Student: Which surface does this 64-residue minibinder cover on its target, a GFA family protein from Alphaproteobacteria?

Target sequence: MIQASCHCGAVRMEIDQAPPQVTDCNCGLCHKLGVLWAYYQQPQVRMTGETVAYMQGDRTLTSHHCPTCGCTTHWQTLNPKSQRMAVNARLMPPELLAGMTVEKLDGAHDFEVLGHYAFGTLPTG

Starting binder: GEFERLYKEARELMRKVKKKYGEDANYLYDEMNEAKDFNIYGYVEKALKAIREVIEEQKELLAQ

This is the structural model for those sequences.
Amino acid sequence: MIQASCHCGAVRMEIDQAPPQVTDCNCGLCHKLGVLWAYYQQPQVRMTGETVAYMQGDRTLTSHHCPTCGCTTHWQTLNPKSQRMAVNARLMPPELLAGMTVEKLDGAHDFEVLGHYAFGTLPTG
Amino acid sequence: GEFERLYKEARELMRKVKKKYGEDANYLYDEMNEAKDFNIYGYVEKALKAIREVIEEQKELLAQ
Repeated sequence: MIQASCHCGAVRMEIDQAPPQVTDCNCGLCHKLGVLWAYYQQPQVRMTGETVAYMQGDRTLTSHHCPTCGCTTHWQTLNPKSQRMAVNARLMPPELLAGMTVEKLDGAHDFEVLGHYAFGTLPTG
Repeated sequence: GEFERLYKEARELMRKVKKKYGEDANYLYDEMNEAKDFNIYGYVEKALKAIREVIEEQKELLAQ
């Protein structure tokens, strides 16, 4: 069981399990957001608090953020036959990300996996 | 391993299916993503079954 939240605490998530890896997508939106995605089915993530949806491009998904502090919280598919979603793993406890396998995804072009790296941690103040 | 090779095959086939069918083929990306999730979370037999089914459907679509 993982607890995650936006910076101000207005949006909170209870998540069934830690992700085995996260995804670093280089598409225009994901690059600007600076997020790492952890994929789930919607029932695995229980959310409280209100978010604002942003939809662009081919309109296949919505990206969500906290209206108070601006943290990106999740995205979800608009496909009514799917419950697939992603949580912004940077909202999880920082120690969970230390050494986490990160998949580098070429979302800017063809969604090829470019490689994997370990999430680096340095002492931060 | 075996999933990664099959997934790469499905991606190669997907390029061809997408060229032929356009947006009508997009549901196959969702199925590929579901298979990949199974593999990532350690449900390898489910992942292999799922990705093989995607490949079979892609081959059927290309044969039409």

Tutor: It covers a patch of strands and loops. The binder's second helix runs past the target's Pro19, Pro20, Arg84 and Glu103, while its first helix reaches the target loop from Asp110 to Glu112. All structures and outcomes here are computed, not measured.

Student: What is the net effect of N33F with I40V?

Tutor: A predicted gain in binding, so both carry forward. Binder Asn33 lies against target Arg84, while the larger phenylalanine also reaches target Phe111, plausibly a favorable meeting of rings. Binder Val40 keeps isoleucine's contacts with target Pro20 and Gln21. Neither mutation can take sole credit.

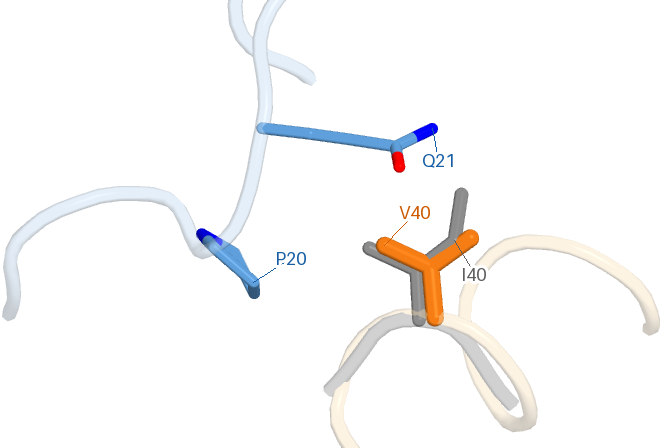
I40V beside target Pro20 and Gln21, with the old side chain gray, the new one orange and target residues blue. In every panel, a dashed line is a polar contact in that particular model; the description keeps to bonds found in a majority of the models.

Student: Does Y27Q with Y29L improve affinity?

Tutor: No, predicted affinity is about unchanged, so neither is kept. Binder position 27, previously without steady contact, now hydrogen-bonds to target Asn79 and rests against Lys81. But binder Leu29 only grazes target Phe111, where tyrosine packed, and binder Arg11 loses its backbone hydrogen bonds to the target. These changes may offset each other.

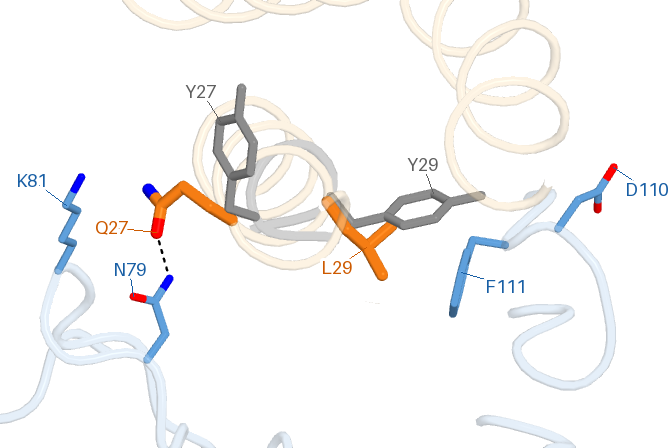
Y27Q and Y29L with target Asn79, Lys81, Asp110 and Phe111.

Student: Suppose we introduce F33W and K36Y. Does binding drop?

Tutor: Yes, it is predicted to drop, and both are discarded. Tryptophan keeps phenylalanine's contacts with target Arg84 and Phe111. Binder Lys36 trades its salt bridge with target Glu103 for a tyrosine's hydrogen bond and packing, so the missing charge may be the cost.

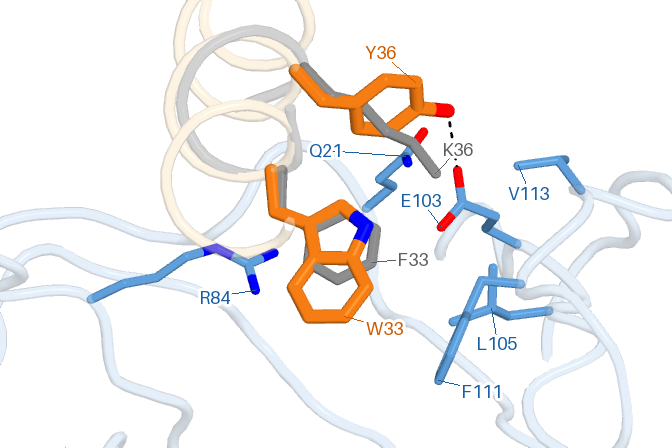
K36Y and F33W with target Arg84, Glu103 and Phe111.

Student: Do E31Y and E34T reduce affinity?

Tutor: No, they raise predicted affinity, and this variant becomes the best design so far. Binder Tyr31 hydrogen-bonds to target Asn79, where glutamate had no steady partner. Binder Thr34 gives up glutamate's bond to target Ser82 and only brushes the surface. Elsewhere, binder Asp30, Asp37 and Tyr43 gain contacts with target Thr77, Tyr39 and Gln17 respectively, so the helix may sit better overall.

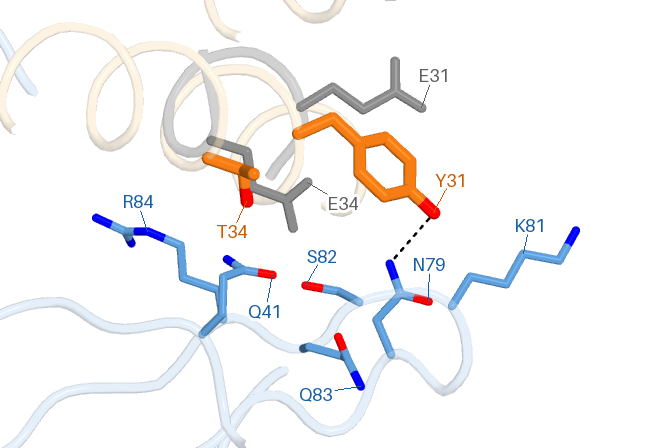
E34T and E31Y with target Gln41, Asn79, Ser82 and Arg84.

Student: What do V40P and Y43R do to binding?

Tutor: They bring a large predicted loss, so we leave them. Proline still meets target Pro20 and Gln21, but it lacks a backbone NH and may distort the helix. In the binder's loop, Arg43 loses tyrosine's hydrogen bond to target Gln17, and nearby binder Tyr41 slips off target Pro19.

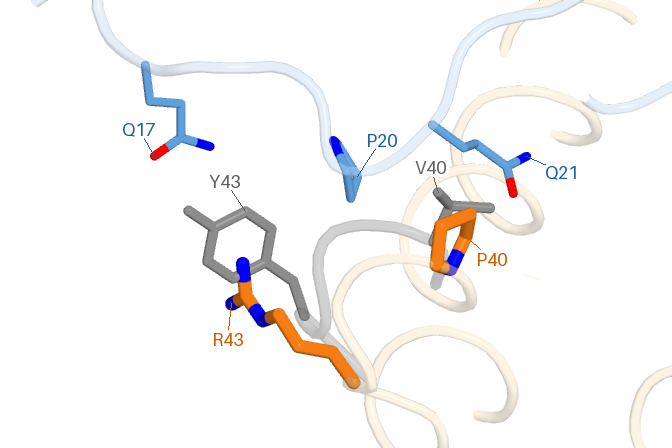
V40P and Y43R with target Gln17, Pro20 and Gln21.

Student: Is R11L with F33Y a gain in affinity?

Tutor: No, predicted affinity falls sharply, and neither stays. In the first helix, binder Arg11 pairs with target Asp110, hydrogen-bonds to the backbone of Asp110 and Phe111, and lies along Glu112. Leucine has no charge or side-chain donor and loses all of this. Binder Tyr33 keeps target Arg84 but loses Phe111, so both mutations may loosen the hold on that loop.

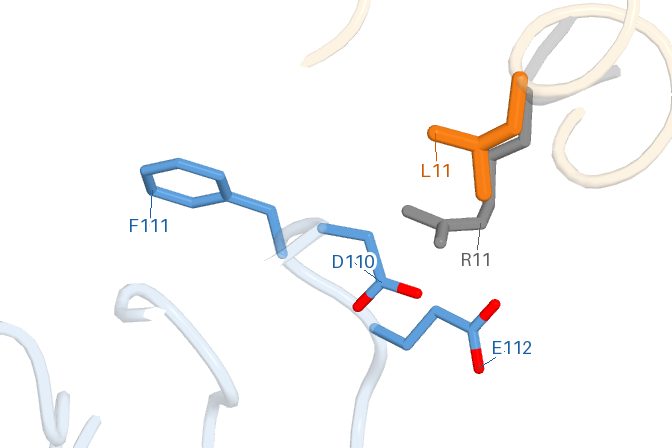
R11L with target Asp110, Phe111 and Glu112.

Student: If N26Q and D30Y go in, is binding expected to drop?

Tutor: Yes, steeply, so they are set aside. Binder Asn26 hydrogen-bonds to target Asp58, and the longer glutamine finds no steady partner. Binder Tyr30 swaps aspartate's bond to target Thr77 for one to Thr60, and packs against Thr77 and Asn79. Its bulk may displace the helix, since binder Tyr31 and Asp37 also lose contacts.

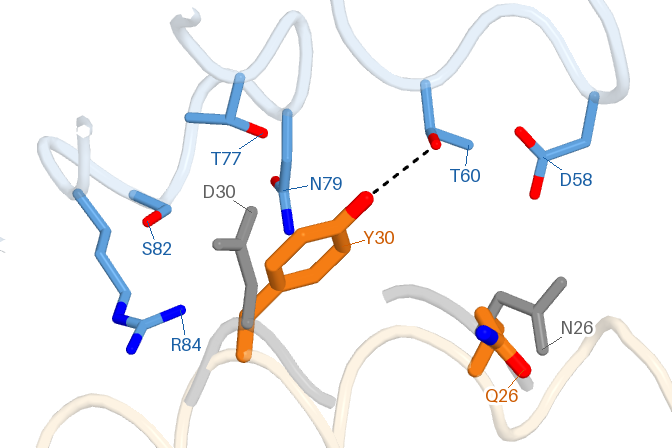
D30Y and N26Q with target Asp58, Thr60, Thr77 and Asn79.

Student: Does Y29M with F33W weaken binding?

Tutor: No, predicted binding stays about level, and the best design so far stands. Methionine still packs against target Phe111, and tryptophan against both Arg84 and Phe111, suggesting that other large nonpolar side chains can serve here. That also points toward K36Y as the likelier cause of the earlier drop with F33W.

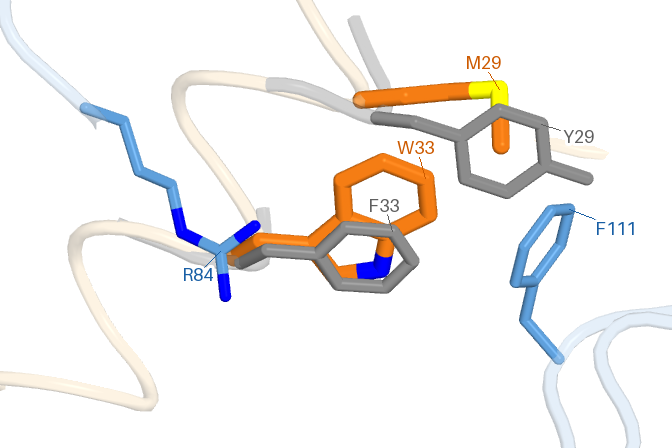
F33W and Y29M with target Arg84 and Phe111.

Student: What is the net result of E23L and F33S?

Tutor: A predicted loss, so neither carries forward. Binder Glu23 only skims target Asp58, and leucine makes no steady contact. Serine at binder position 33 still touches target Arg84 but appears too small to reach Phe111, which is the more obvious cost.

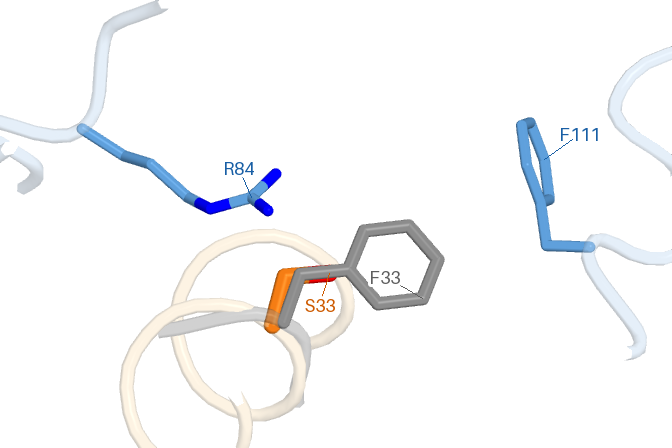
F33S with target Arg84 and Phe111.

Student: Do N26Y and Y41I increase affinity?

Tutor: No, they greatly reduce it in the predictions, and both are dropped. Binder Tyr41 spreads across target Gln17, Pro19, Pro20 and Tyr40, and hydrogen-bonds to the backbone of Tyr39. Isoleucine, with neither ring nor hydroxyl, retains only Pro20. Tyrosine at binder position 26 also forfeits the bond to target Asp58, so the blame may be shared.

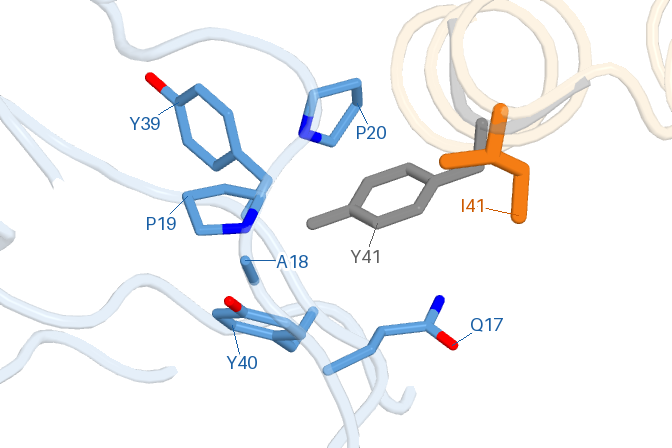
Y41I with target Gln17, Pro19, Pro20, Tyr39 and Tyr40.

Student: Assume R15I and D37A are introduced. Does binding fall?

Tutor: Yes, it is predicted to fall a long way, so we keep neither. Binder Asp37 forms a salt bridge with target Arg84 and rests against Tyr39, and alanine does neither. Binder Arg15 has only a glancing contact with target Asp110, which isoleucine loses. The salt bridge looks the bigger loss, though binder Arg11 also loses its backbone bonds.

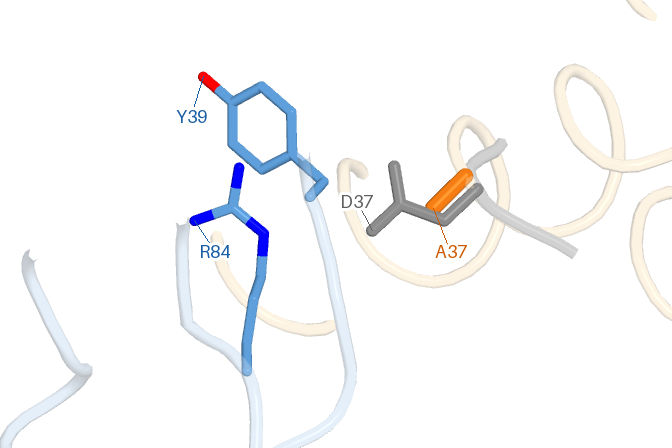
D37A with target Tyr39 and Arg84.

Student: Does R11N with F33Q lower affinity?

Tutor: Yes, predicted affinity is far lower, and the variant is discarded. Asparagine can donate hydrogen bonds, but it is short and neutral, and it keeps none of arginine's contacts with the target's Asp110 loop. Glutamine at binder position 33 holds target Arg84 but loses Phe111. Polarity alone seems insufficient.

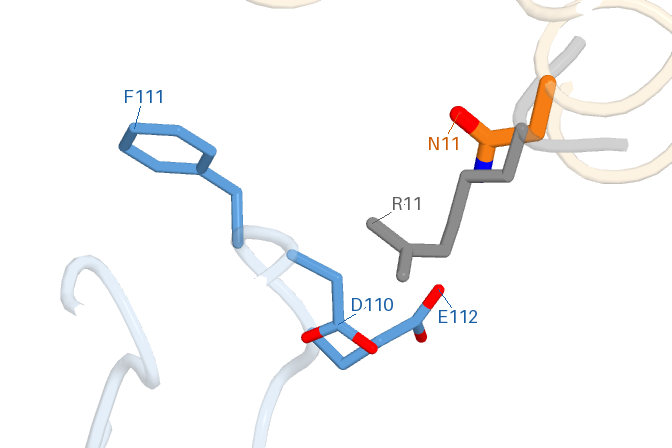
R11N with target Asp110, Phe111 and Glu112.

Student: How does binding change with M32I and V54A?

Tutor: There is a predicted gain, making this the best design so far. Neither binder position, in the second and third helices respectively, has steady target contact before or after. Binder Phe38 now packs against target Gln41, and binder Arg11 moves its salt bridge from target Asp110 to Glu112. The helices may settle differently, but the contacts don't establish a cause.

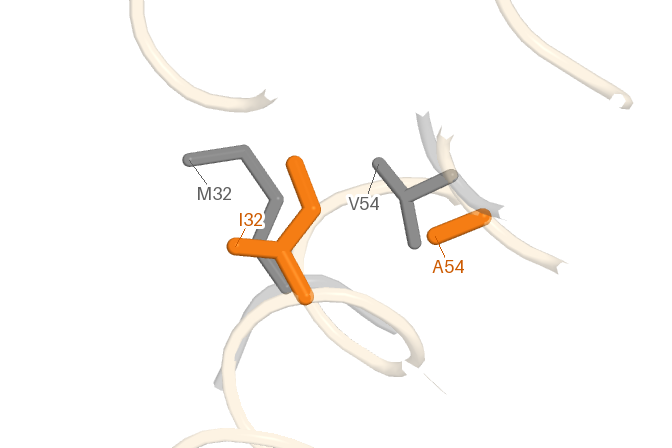
M32I and V54A, with no target residue close enough to be drawn.

Student: Is D30P with F33M an affinity gain?

Tutor: No, predicted affinity declines, so neither is adopted. Proline keeps aspartate's contact with target Ser82 but loses the hydrogen bond to Thr77, and may strain the helix. Methionine at binder position 33 touches target Arg84 but not Phe111, hinting that being nonpolar is not enough there.

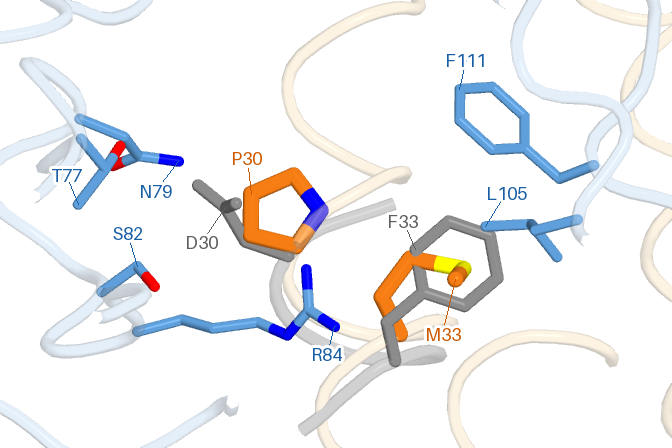
D30P and F33M with target Thr77, Ser82, Arg84 and Phe111.

Student: Suppose we make K36H and V40H. Does binding drop?

Tutor: Yes, a drop is predicted, and both are left out. Histidine, shorter than lysine and mostly neutral, replaces the salt bridge to target Glu103 with a faint contact. Binder His40 gains a hydrogen bond to target Gln21 but gives up valine's packing against Pro20, apparently too little compensation.

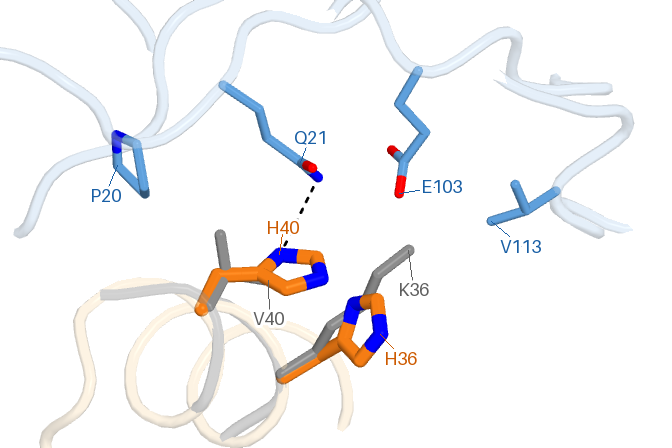
V40H and K36H with target Pro20, Gln21 and Glu103.

Student: Do Y29Q and D37S reduce affinity?

Tutor: Yes, by a wide margin in the predictions, so neither stays. The polar glutamine loses tyrosine's packing against target Phe111. Binder Ser37 hydrogen-bonds to target Arg84, but lacks aspartate's charge and its contact with target Tyr39. As with alanine, losing that charge may be costly, though neither mutation appears alone.

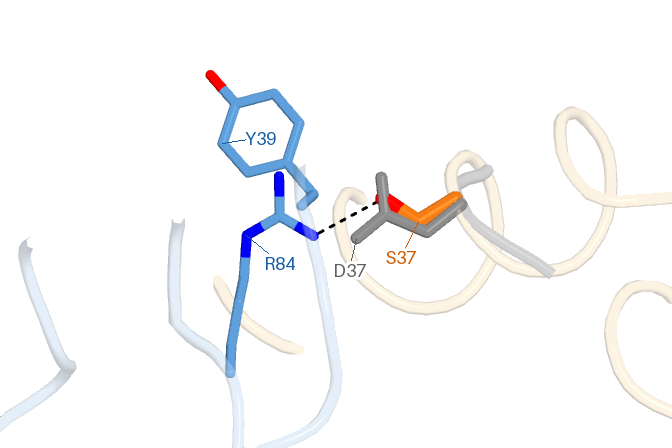
D37S with target Tyr39 and Arg84.

Student: Which design comes out best overall?

Tutor: The one carrying E31Y, M32I, N33F, E34T, I40V and V54A. It is predicted to bind far better than the start, with a confidently modelled interface.

Final binder: GEFERLYKEARELMRKVKKKYGEDANYLYDYIFTAKDFNVYGYVEKALKAIREAIEEQKELLAQ

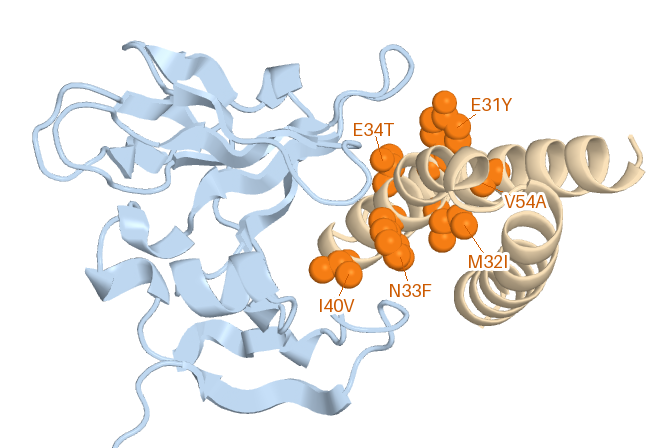
The final complex, with the target pale blue, the binder pale orange and side chains that differ from the start as orange spheres.

Student: So what does this target want from a binder?

Tutor: The predictions favor complementary charges: binder Arg11 at the target's acidic Asp110 loop, binder Lys36 at target Glu103, and binder Asp37 at target Arg84.

They also favor broad packing. Binder position 33 suits phenylalanine, or perhaps tryptophan, spanning target Arg84 and Phe111, with tyrosine or a sizeable nonpolar residue at binder position 29. The target's Pro20 patch suits a compact nonpolar residue at binder position 40, beside binder Tyr41 with its ring and hydroxyl.

Short polar side chains at binder positions 26 and 30 fit target Asp58 and Thr77, while binder Tyr31 and Tyr43 reach target Asn79 and Gln17.

The predictions argue against neutralizing those charges, losing contact with target Phe111, enlarging binder positions 26 and 30, or putting proline in the second helix. Since the mutations come in pairs, each single-position preference remains an inference.